Nanobody design against a Xanthomonadaceae phosphopantetheine-binding protein

Target, a phosphopantetheine-binding protein from Xanthomonadaceae (possibly one domain of it): METTERTTLELLARELEKITDSERCPVDVSLTELGVDSINIIEMIVFCESLYGAFDPEKIEINNFTTLEGLDRQLTALTVPVVA

Starting nanobody, numbered sequentially along the chain, as is the target: QVQLVESGGGLVQPGGSLRLSCAASGFTFEDHTLNWYRQVPGQGLEWVTSISPNGRTLYADSVKGRFTVSRDNPKSTVSLQMNSLKPEDTGVYYCMALRFGPPLEFHWGQGTQVTVSS

Predicted starting complex, target first:
Amino acid sequence: METTERTTLELLARELEKITDSERCPVDVSLTELGVDSINIIEMIVFCESLYGAFDPEKIEINNFTTLEGLDRQLTALTVPVVA
Amino acid sequence: QVQLVESGGGLVQPGGSLRLSCAASGFTFEDHTLNWYRQVPGQGLEWVTSISPNGRTLYADSVKGRFTVSRDNPKSTVSLQMNSLKPEDTGVYYCMALRFGPPLEFHWGQGTQVTVSS
Repeated sequence: METTERTTLELLARELEKITDSERCPVDVSLTELGVDSINIIEMIVFCESLYGAFDPEKIEINNFTTLEGLDRQLTALTVPVVA
Repeated sequence: QVQLVESGGGLVQPGGSLRLSCAASGFTFEDHTLNWYRQVPGQGLEWVTSISPNGRTLYADSVKGRFTVSRDNPKSTVSLQMNSLKPEDTGVYYCMALRFGPPLEFHWGQGTQVTVSS
């Protein structure tokens, strides 16, 4: 997969910019501070399935402090059947 | 307390129509984004459509133009009109209510079977 390094996180940020009609979404600012609402969350979940693969949405935690970086970490952990 | 109950599923031929309904109780329905997901046997959940508290709708590309989501806040129901059904629409359809408070909270129904087959 050639999208490794920081590419999933960057793709998340670019998609959120489209979803919120924003010029820039910093990856270290909470989703709440970025103005994300409930339907934006659905838009993100749908995009994340295409980016990370299938996952159980009940397994992700999104609270007042969750950032794109935090979401990327959770999704990476949930969608990779990996052990060392 | 919180309940989401889907109904309206069944067996239908390709090209046919069905209307699904989801009755909600135990939470403030009007504050939630309402969603339809489907599960095809042997696959994960696939998002189908959503409708926001203020009526904004979103559709998966595979259902655009064929499916219409609507909500009736006084009755605490969300509905899915499915037209021009195809065999690939077969699956268990779940409604889901989502609110970002924070935290993110969501409630799932138990599902209703839709089978599109000759």

All structures and binding effects here are computed rather than measured, and they may be mistaken.

Candidate 1. What does the swap Arg56Tyr, in the nanobody's CDR2, do to the starting design? Result: Predicted binding is weaker. Arg56 lies against target Ile39 and forms a salt bridge with target Glu43. Tyrosine has no positive charge to pair with the glutamate, a likely reason for the loss, though the variant cannot be placed reliably on the target. The starting design remains the current lead.

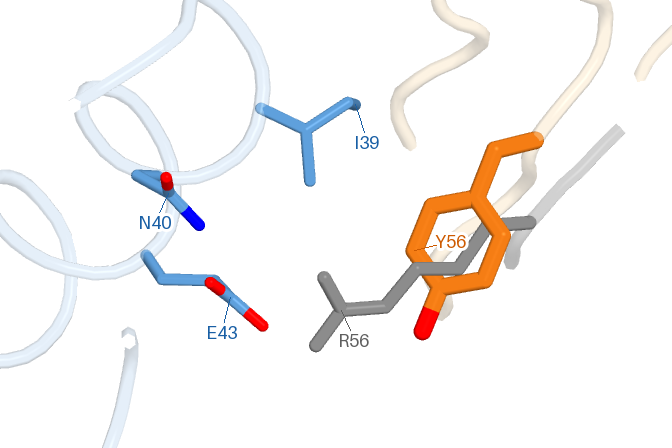
Arg56Tyr beside target Ile39, Asn40 and Glu43, with the old side chain gray, the new one orange and target residues blue. These views use one predicted model apiece and draw its polar contacts as dashes; only those that persist from model to model count as bonds in the text.

Candidate 2. How does Ile51Tyr/Arg56Val, both in CDR2, compare with the starting design? Result: It ranks worse and is dropped. The binder's Ile51 has no consistent contact with the target, while valine at 56 is too short and nonpolar to replace the salt bridge to target Glu43. That loss may matter, but the pose is uncertain and the tyrosine could also contribute.

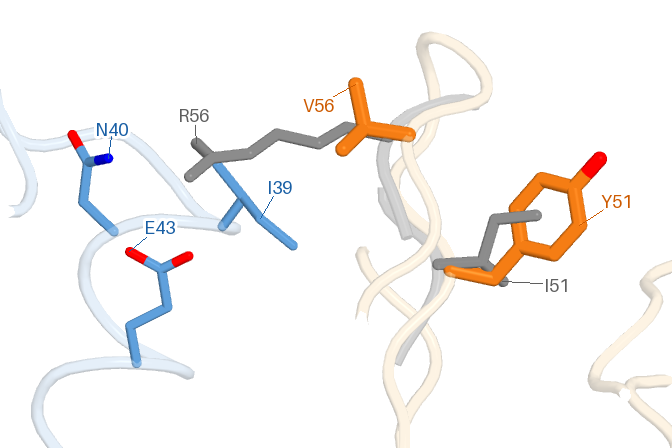
Ile51Tyr/Arg56Val, shown with target Ile39, Asn40 and Glu43.

Candidate 3. What follows from Arg56Lys/Arg99Leu/Leu104Pro, spanning CDR2 and CDR3? Result: The candidate is predicted to bind more weakly and is set aside. Lysine keeps the charge at 56 with less reach, and the original Arg99 only grazes target Ser38. Leu104 rests on target Ile41 and Ile62 and shares a backbone hydrogen bond with Ile62, which proline's rigid ring could disrupt. No dependable pose emerges, and the swaps cannot be judged separately.

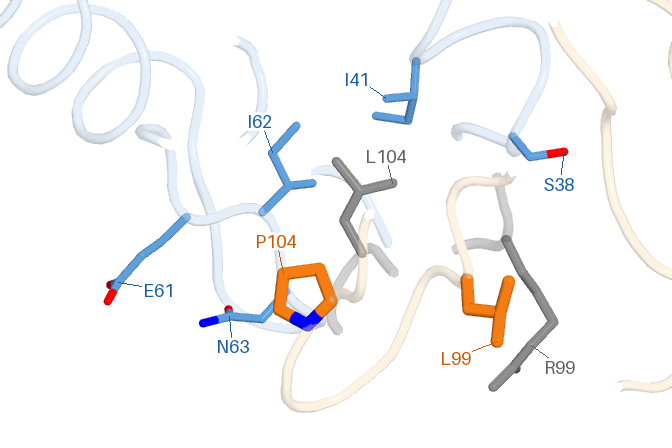
Arg99Leu and Leu104Pro near target Ser38, Ile41, Ile62 and Asn63.

Candidate 4. How does the CDR3 combination Leu98His/Phe100Leu/Leu104Met fare? Result: It ranks worse, so the starting design still leads. The original three side chains all meet target Ile41, with Leu98 also covering Ile42, and Phe100 and Leu104 covering Ile62. A polar histidine, a smaller leucine and a more flexible methionine may together fit this hydrophobic surface less well, although the variant's placement is unresolved.

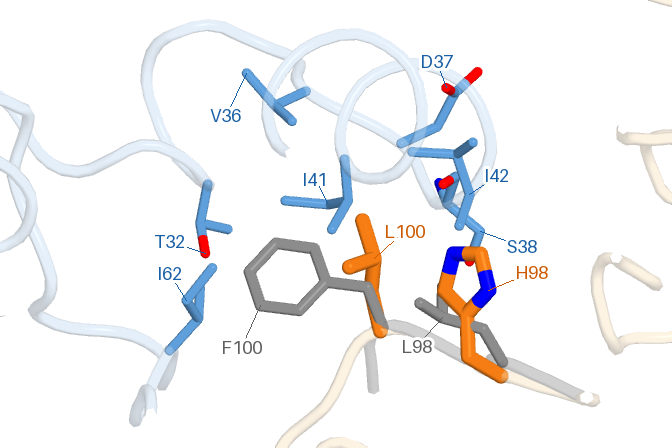
Leu98His and Phe100Leu, laid onto the earlier design's pose, with target Ser38, Ile41, Ile42 and Ile62.

Candidate 5. What is the effect of Pro102Asp/Phe106Ile in CDR3? Result: Predicted binding is stronger, and this becomes the current lead. Asp102 sits against target Asn63 and Asn64 as the proline did, and a polar side chain plausibly suits these loop amides. Ile106 keeps the phenylalanine's contact with target Glu58 but not with Pro57. Binder residues Pro103, Leu104 and Trp108 also lose some packing, so the contacts do not explain the gain, and neither swap can be credited alone.

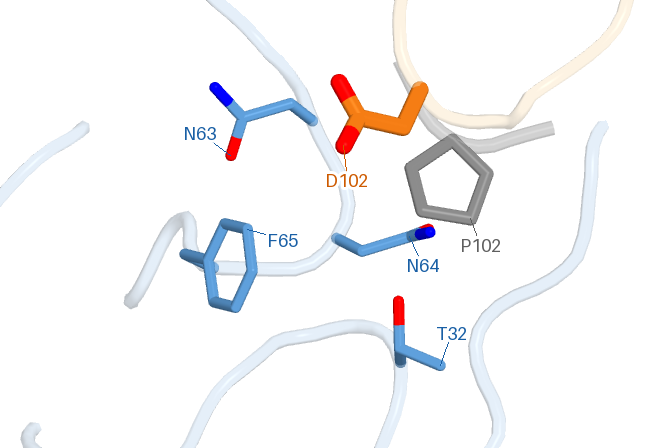
Pro102Asp near target Asn63, Asn64 and Phe65.

Candidate 6. What happens when the current lead takes Ile106Lys in CDR3? Result: The candidate ranks worse, and Ile106 stays. Lysine turns the packing against target Glu58 into a salt bridge, and backbone hydrogen bonds appear from binder Leu98 to target Ser38 and from binder Gly101 to target Asn64. These gains do not account for the outcome. Perhaps the charge pair fails to repay the cost of shedding water and restraining a flexible side chain.

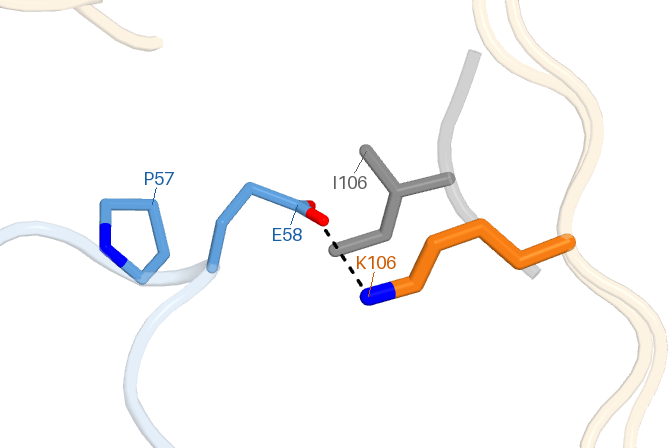
Ile106Lys beside target Pro57 and Glu58.

Candidate 7. How does Ser50Met, in CDR2, affect the current lead? Result: Predicted binding is far weaker, and the serine is kept. The binder's small Ser50 touches Ile39 on a target helix. Methionine would suit an isoleucine chemically, so the large drop suggests there is little room here, though no trustworthy pose is available to confirm a clash.

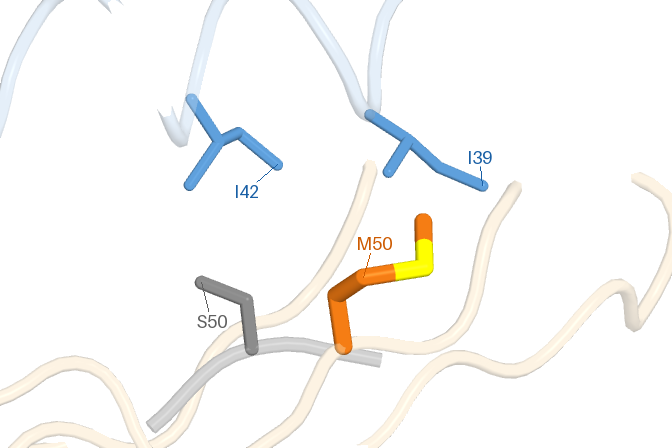
Ser50Met next to target Ile39 and Ile42.

Candidate 8. What does Leu58Arg, in CDR2, do? Result: It ranks far worse and is discarded. The binder's Leu58 lies across target Ile39 and Glu43. Arginine could in principle pair with that glutamate, but the complex no longer settles into a clear arrangement. A long, charged side chain probably covers Ile39 poorly and may crowd the binder's Arg56.

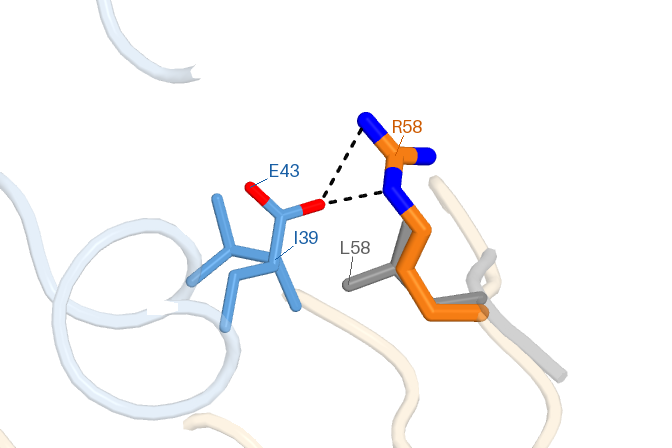
Leu58Arg with target Ile39 and Glu43.

Candidate 9. How does Arg99Leu/Gly101Ala/Asp102Glu, all in CDR3, compare with the current lead? Result: It is predicted to bind more weakly and is not kept. Leu99 and Ala101 lose the faint contacts their predecessors made. Glu102 hydrogen-bonds to target Asn64 but leaves Asn63, and binder Thr33 gains a hydrogen bond to target Ser38. Meanwhile binder Phe100 loses its packing against target Val36 and Ile62 and its backbone hydrogen bond to Ser38. Changing both of its neighbours may shift this aromatic residue out of position.

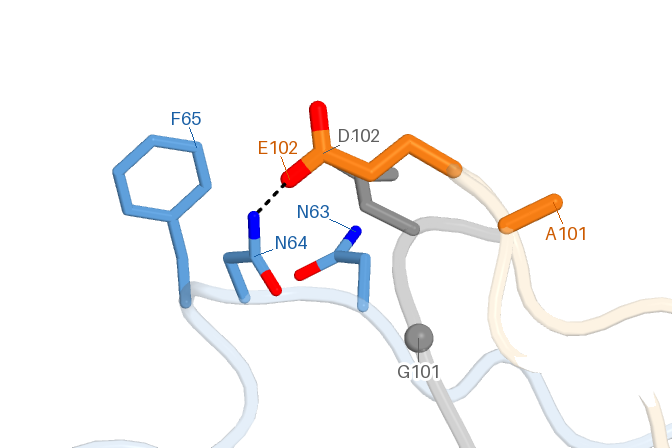
Gly101Ala and Asp102Glu near target Asn63, Asn64 and Phe65.

Candidate 10. What comes of Ser50Asp/Leu104Ala, in CDR2 and CDR3? Result: Predicted binding is much weaker, and the current lead stands. Aspartate puts a larger, charged group where serine meets target Ile39, and alanine removes most of the side chain that covers target Ile62. Either could be costly, and the pose is too uncertain to say more. Like methionine, aspartate may simply be too big for position 50.

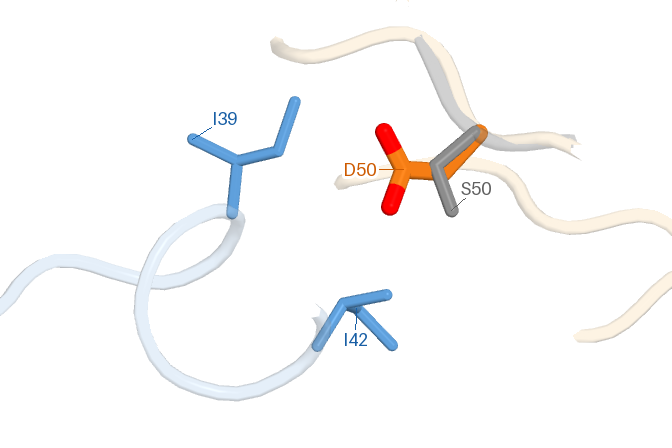
Ser50Asp, laid onto the earlier design's pose, with target Ile39 and Ile42.

Candidate 11. What does Gly101Asp/Asp102Glu do in CDR3? Result: The ranking is essentially unchanged, and the current lead is retained. Asp101 makes no lasting contact, Glu102 again hydrogen-bonds to target Asn64 while leaving Asn63, and binder Thr33 loses its packing against target Ser38. Glutamate thus seems tolerable at 102, which points toward Arg99Leu or Gly101Ala as the problem in candidate 9.

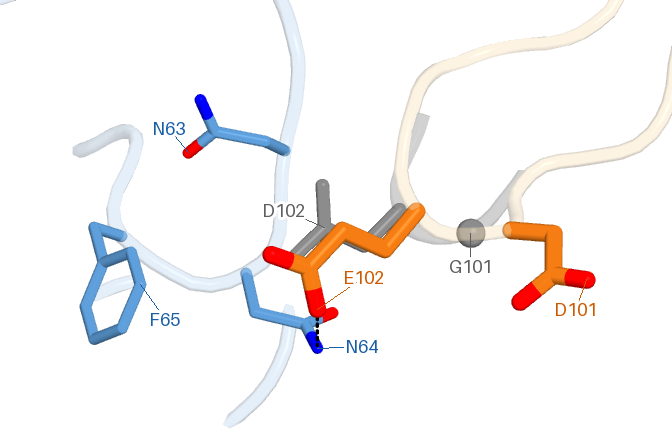
Gly101Asp/Asp102Glu, shown with target Asn63, Asn64 and Phe65.

Candidate 12. How does Leu98Glu/Phe100Lys, in CDR3, fare? Result: This candidate ranks far worse and is abandoned. In the current lead, Leu98 covers target Ser38, Ile41 and Ile42, while Phe100 nestles among target residues including Leu31, Val36, Ile41 and Ile62. Burying charges against so nonpolar a surface is likely to be costly, and the variant finds no convincing pose.

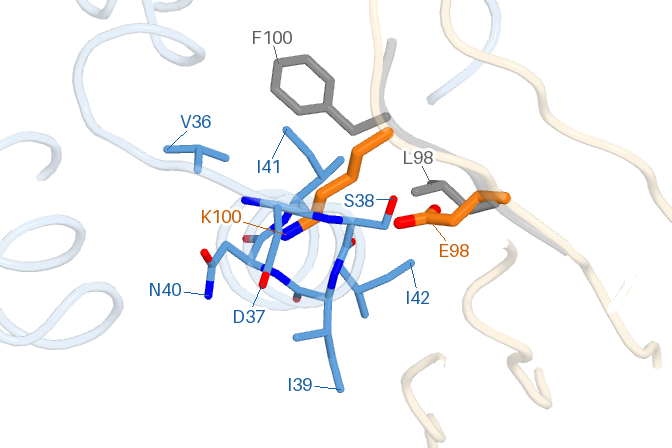
Leu98Glu/Phe100Lys, laid onto the earlier design's pose, with target Val36, Ser38, Ile41 and Ile42.

Candidate 13. What is the effect of Leu104Val in CDR3? Result: Predicted binding is weaker, so Leu104 stays. Valine touches target Asn63 but gives up both the packing and the backbone hydrogen bond with Ile62. Binder Trp108 gains packing against target Glu58, while binder Ile106 loses it and binder Thr33 leaves target Ile39. Hydrophobicity alone seems insufficient at 104: leucine's length and shape probably help hold CDR3 against the target loop.

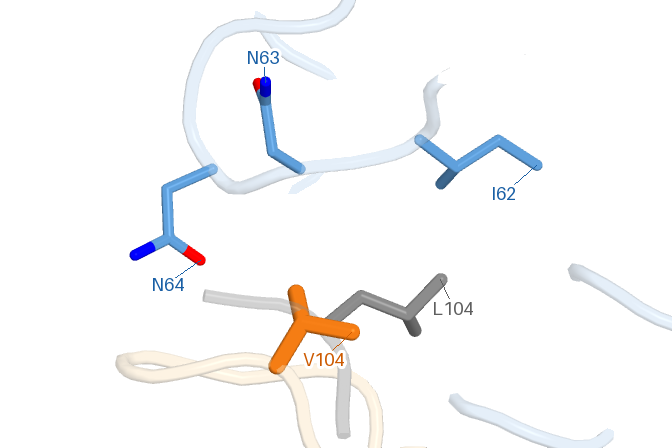
Leu104Val, with the old binder laid onto the new pose, near target Ile62, Asn63 and Asn64.

Candidate 14. What happens with Pro103Arg in CDR3? Result: It ranks better and becomes the current lead. The proline only brushes target Ile62, whereas arginine lies against Asn63. Binder Asp102 gains a backbone hydrogen bond with target Asn64, Leu104 regains target Ile41, and Thr33 hydrogen-bonds to target Ser38, although Phe100 loses its contact with target Asp37 and its backbone bond to Ser38. Removing the rigid proline may let CDR3 follow the target loop more closely.

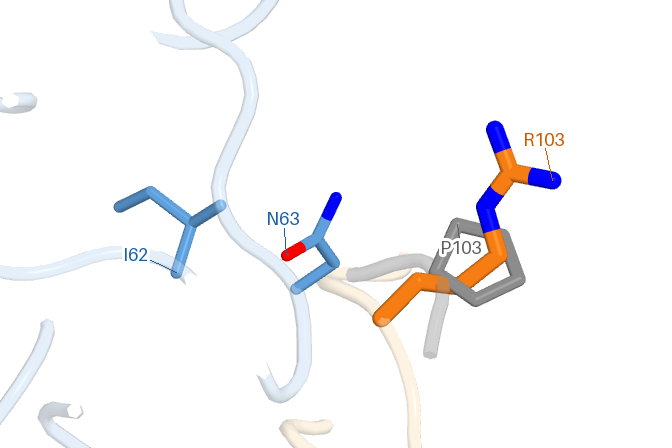
Pro103Arg beside target Ile62 and Asn63.

Candidate 15. How does Thr33Val/Thr57Met/Glu105Thr, with a swap in each CDR, compare with the current lead? Result: It is predicted to bind more tightly, and all three swaps carry forward. Val33 stays against target Ser38 and Ile39 but lacks threonine's hydrogen bonds to them. Binder Phe100 trades packing against Ser38 for a backbone hydrogen bond to it, and binder Trp108 again lies against target Glu58. Positions 57 and 105 have no regular target contact before or after. Valine may suit Ile39, and removing Glu105 may ease repulsion from this acidic target, but no swap is isolated.

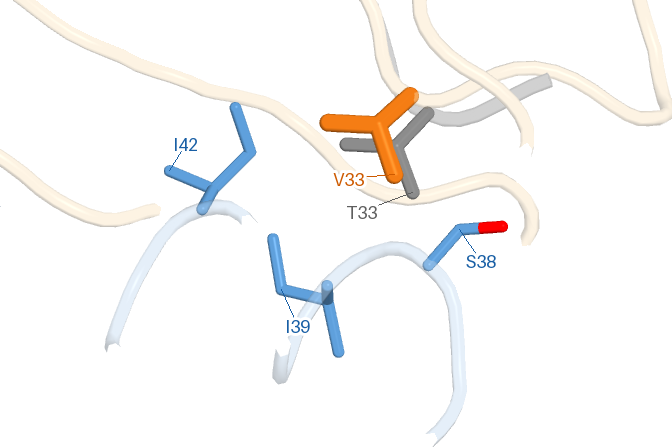
Thr33Val near target Ser38, Ile39 and Ile42.

Candidate 16. What does Val33Thr/Arg103Thr/Thr105Ile, in CDR1 and CDR3, do? Result: It ranks worse, leaving the current lead in place. Thr33 restores a hydrogen bond to target Ser38, while binder Phe100 reverts from its backbone bond with Ser38 to packing, and binder Trp108 loses packing against target Glu58. Thr103 still touches target Asn63, and Ile105 stays clear of the target. The reversal hints that Thr33 and Phe100 may compete for Ser38 in this setting, though the other swaps could also explain the drop.

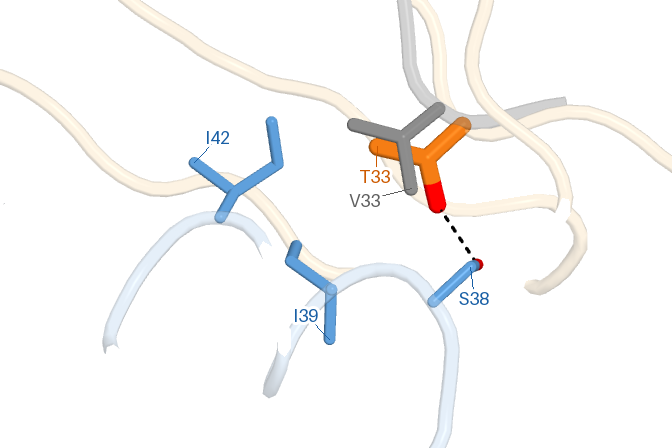
Val33Thr with target Ser38, Ile39 and Ile42.

The best design overall is candidate 15, which ranks far better than the start and has a confidently predicted interface. It carries Thr33Val/Thr57Met/Pro102Asp/Pro103Arg/Glu105Thr/Phe106Ile.

Its sequence: QVQLVESGGGLVQPGGSLRLSCAASGFTFEDHVLNWYRQVPGQGLEWVTSISPNGRMLYADSVKGRFTVSRDNPKSTVSLQMNSLKPEDTGVYYCMALRFGDRLTIHWGQGTQVTVSS

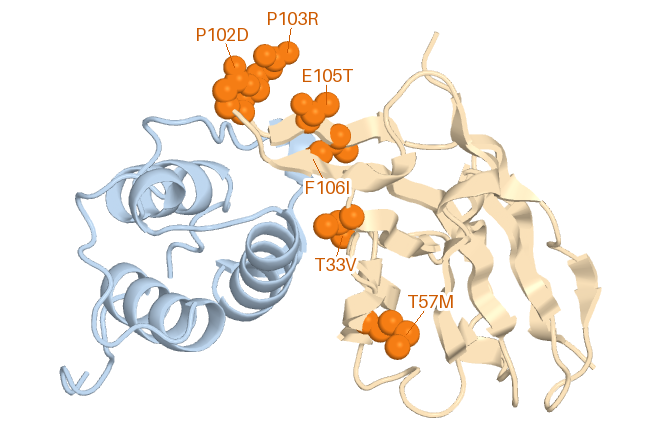
The whole final complex, with the target pale blue, the binder pale orange and side chains that differ from the start as orange spheres.

The predictions favor a binder that covers the target's isoleucines with well-fitted nonpolar side chains. Binder Leu98, Phe100 and Leu104 gather around target Ile41, reaching Ile42 on one side and Ile62 on the other, and Leu104 also pairs its backbone with Ile62. Binder Asn35 and framework Trp47, both left untested, meet Ile42 as well. Target Ile39 appears to want small or aliphatic partners, such as binder Val33, Ser50, Ser52 and Leu58.

Around that core, the predictions favor Arg56 for its salt bridge with target Glu43, and polar residues such as Asp102 and Arg103 in place of prolines along target Asn63 and Asn64. At target Glu58 they favor packing by Ile106 over a lysine salt bridge, alongside a hydrogen bond from Trp108. They disfavor enlarging Ser50, shortening Leu104, removing the charge at 56, and placing charges at 58 or at 98 and 100 together, where the binder meets the target's hydrophobic surface.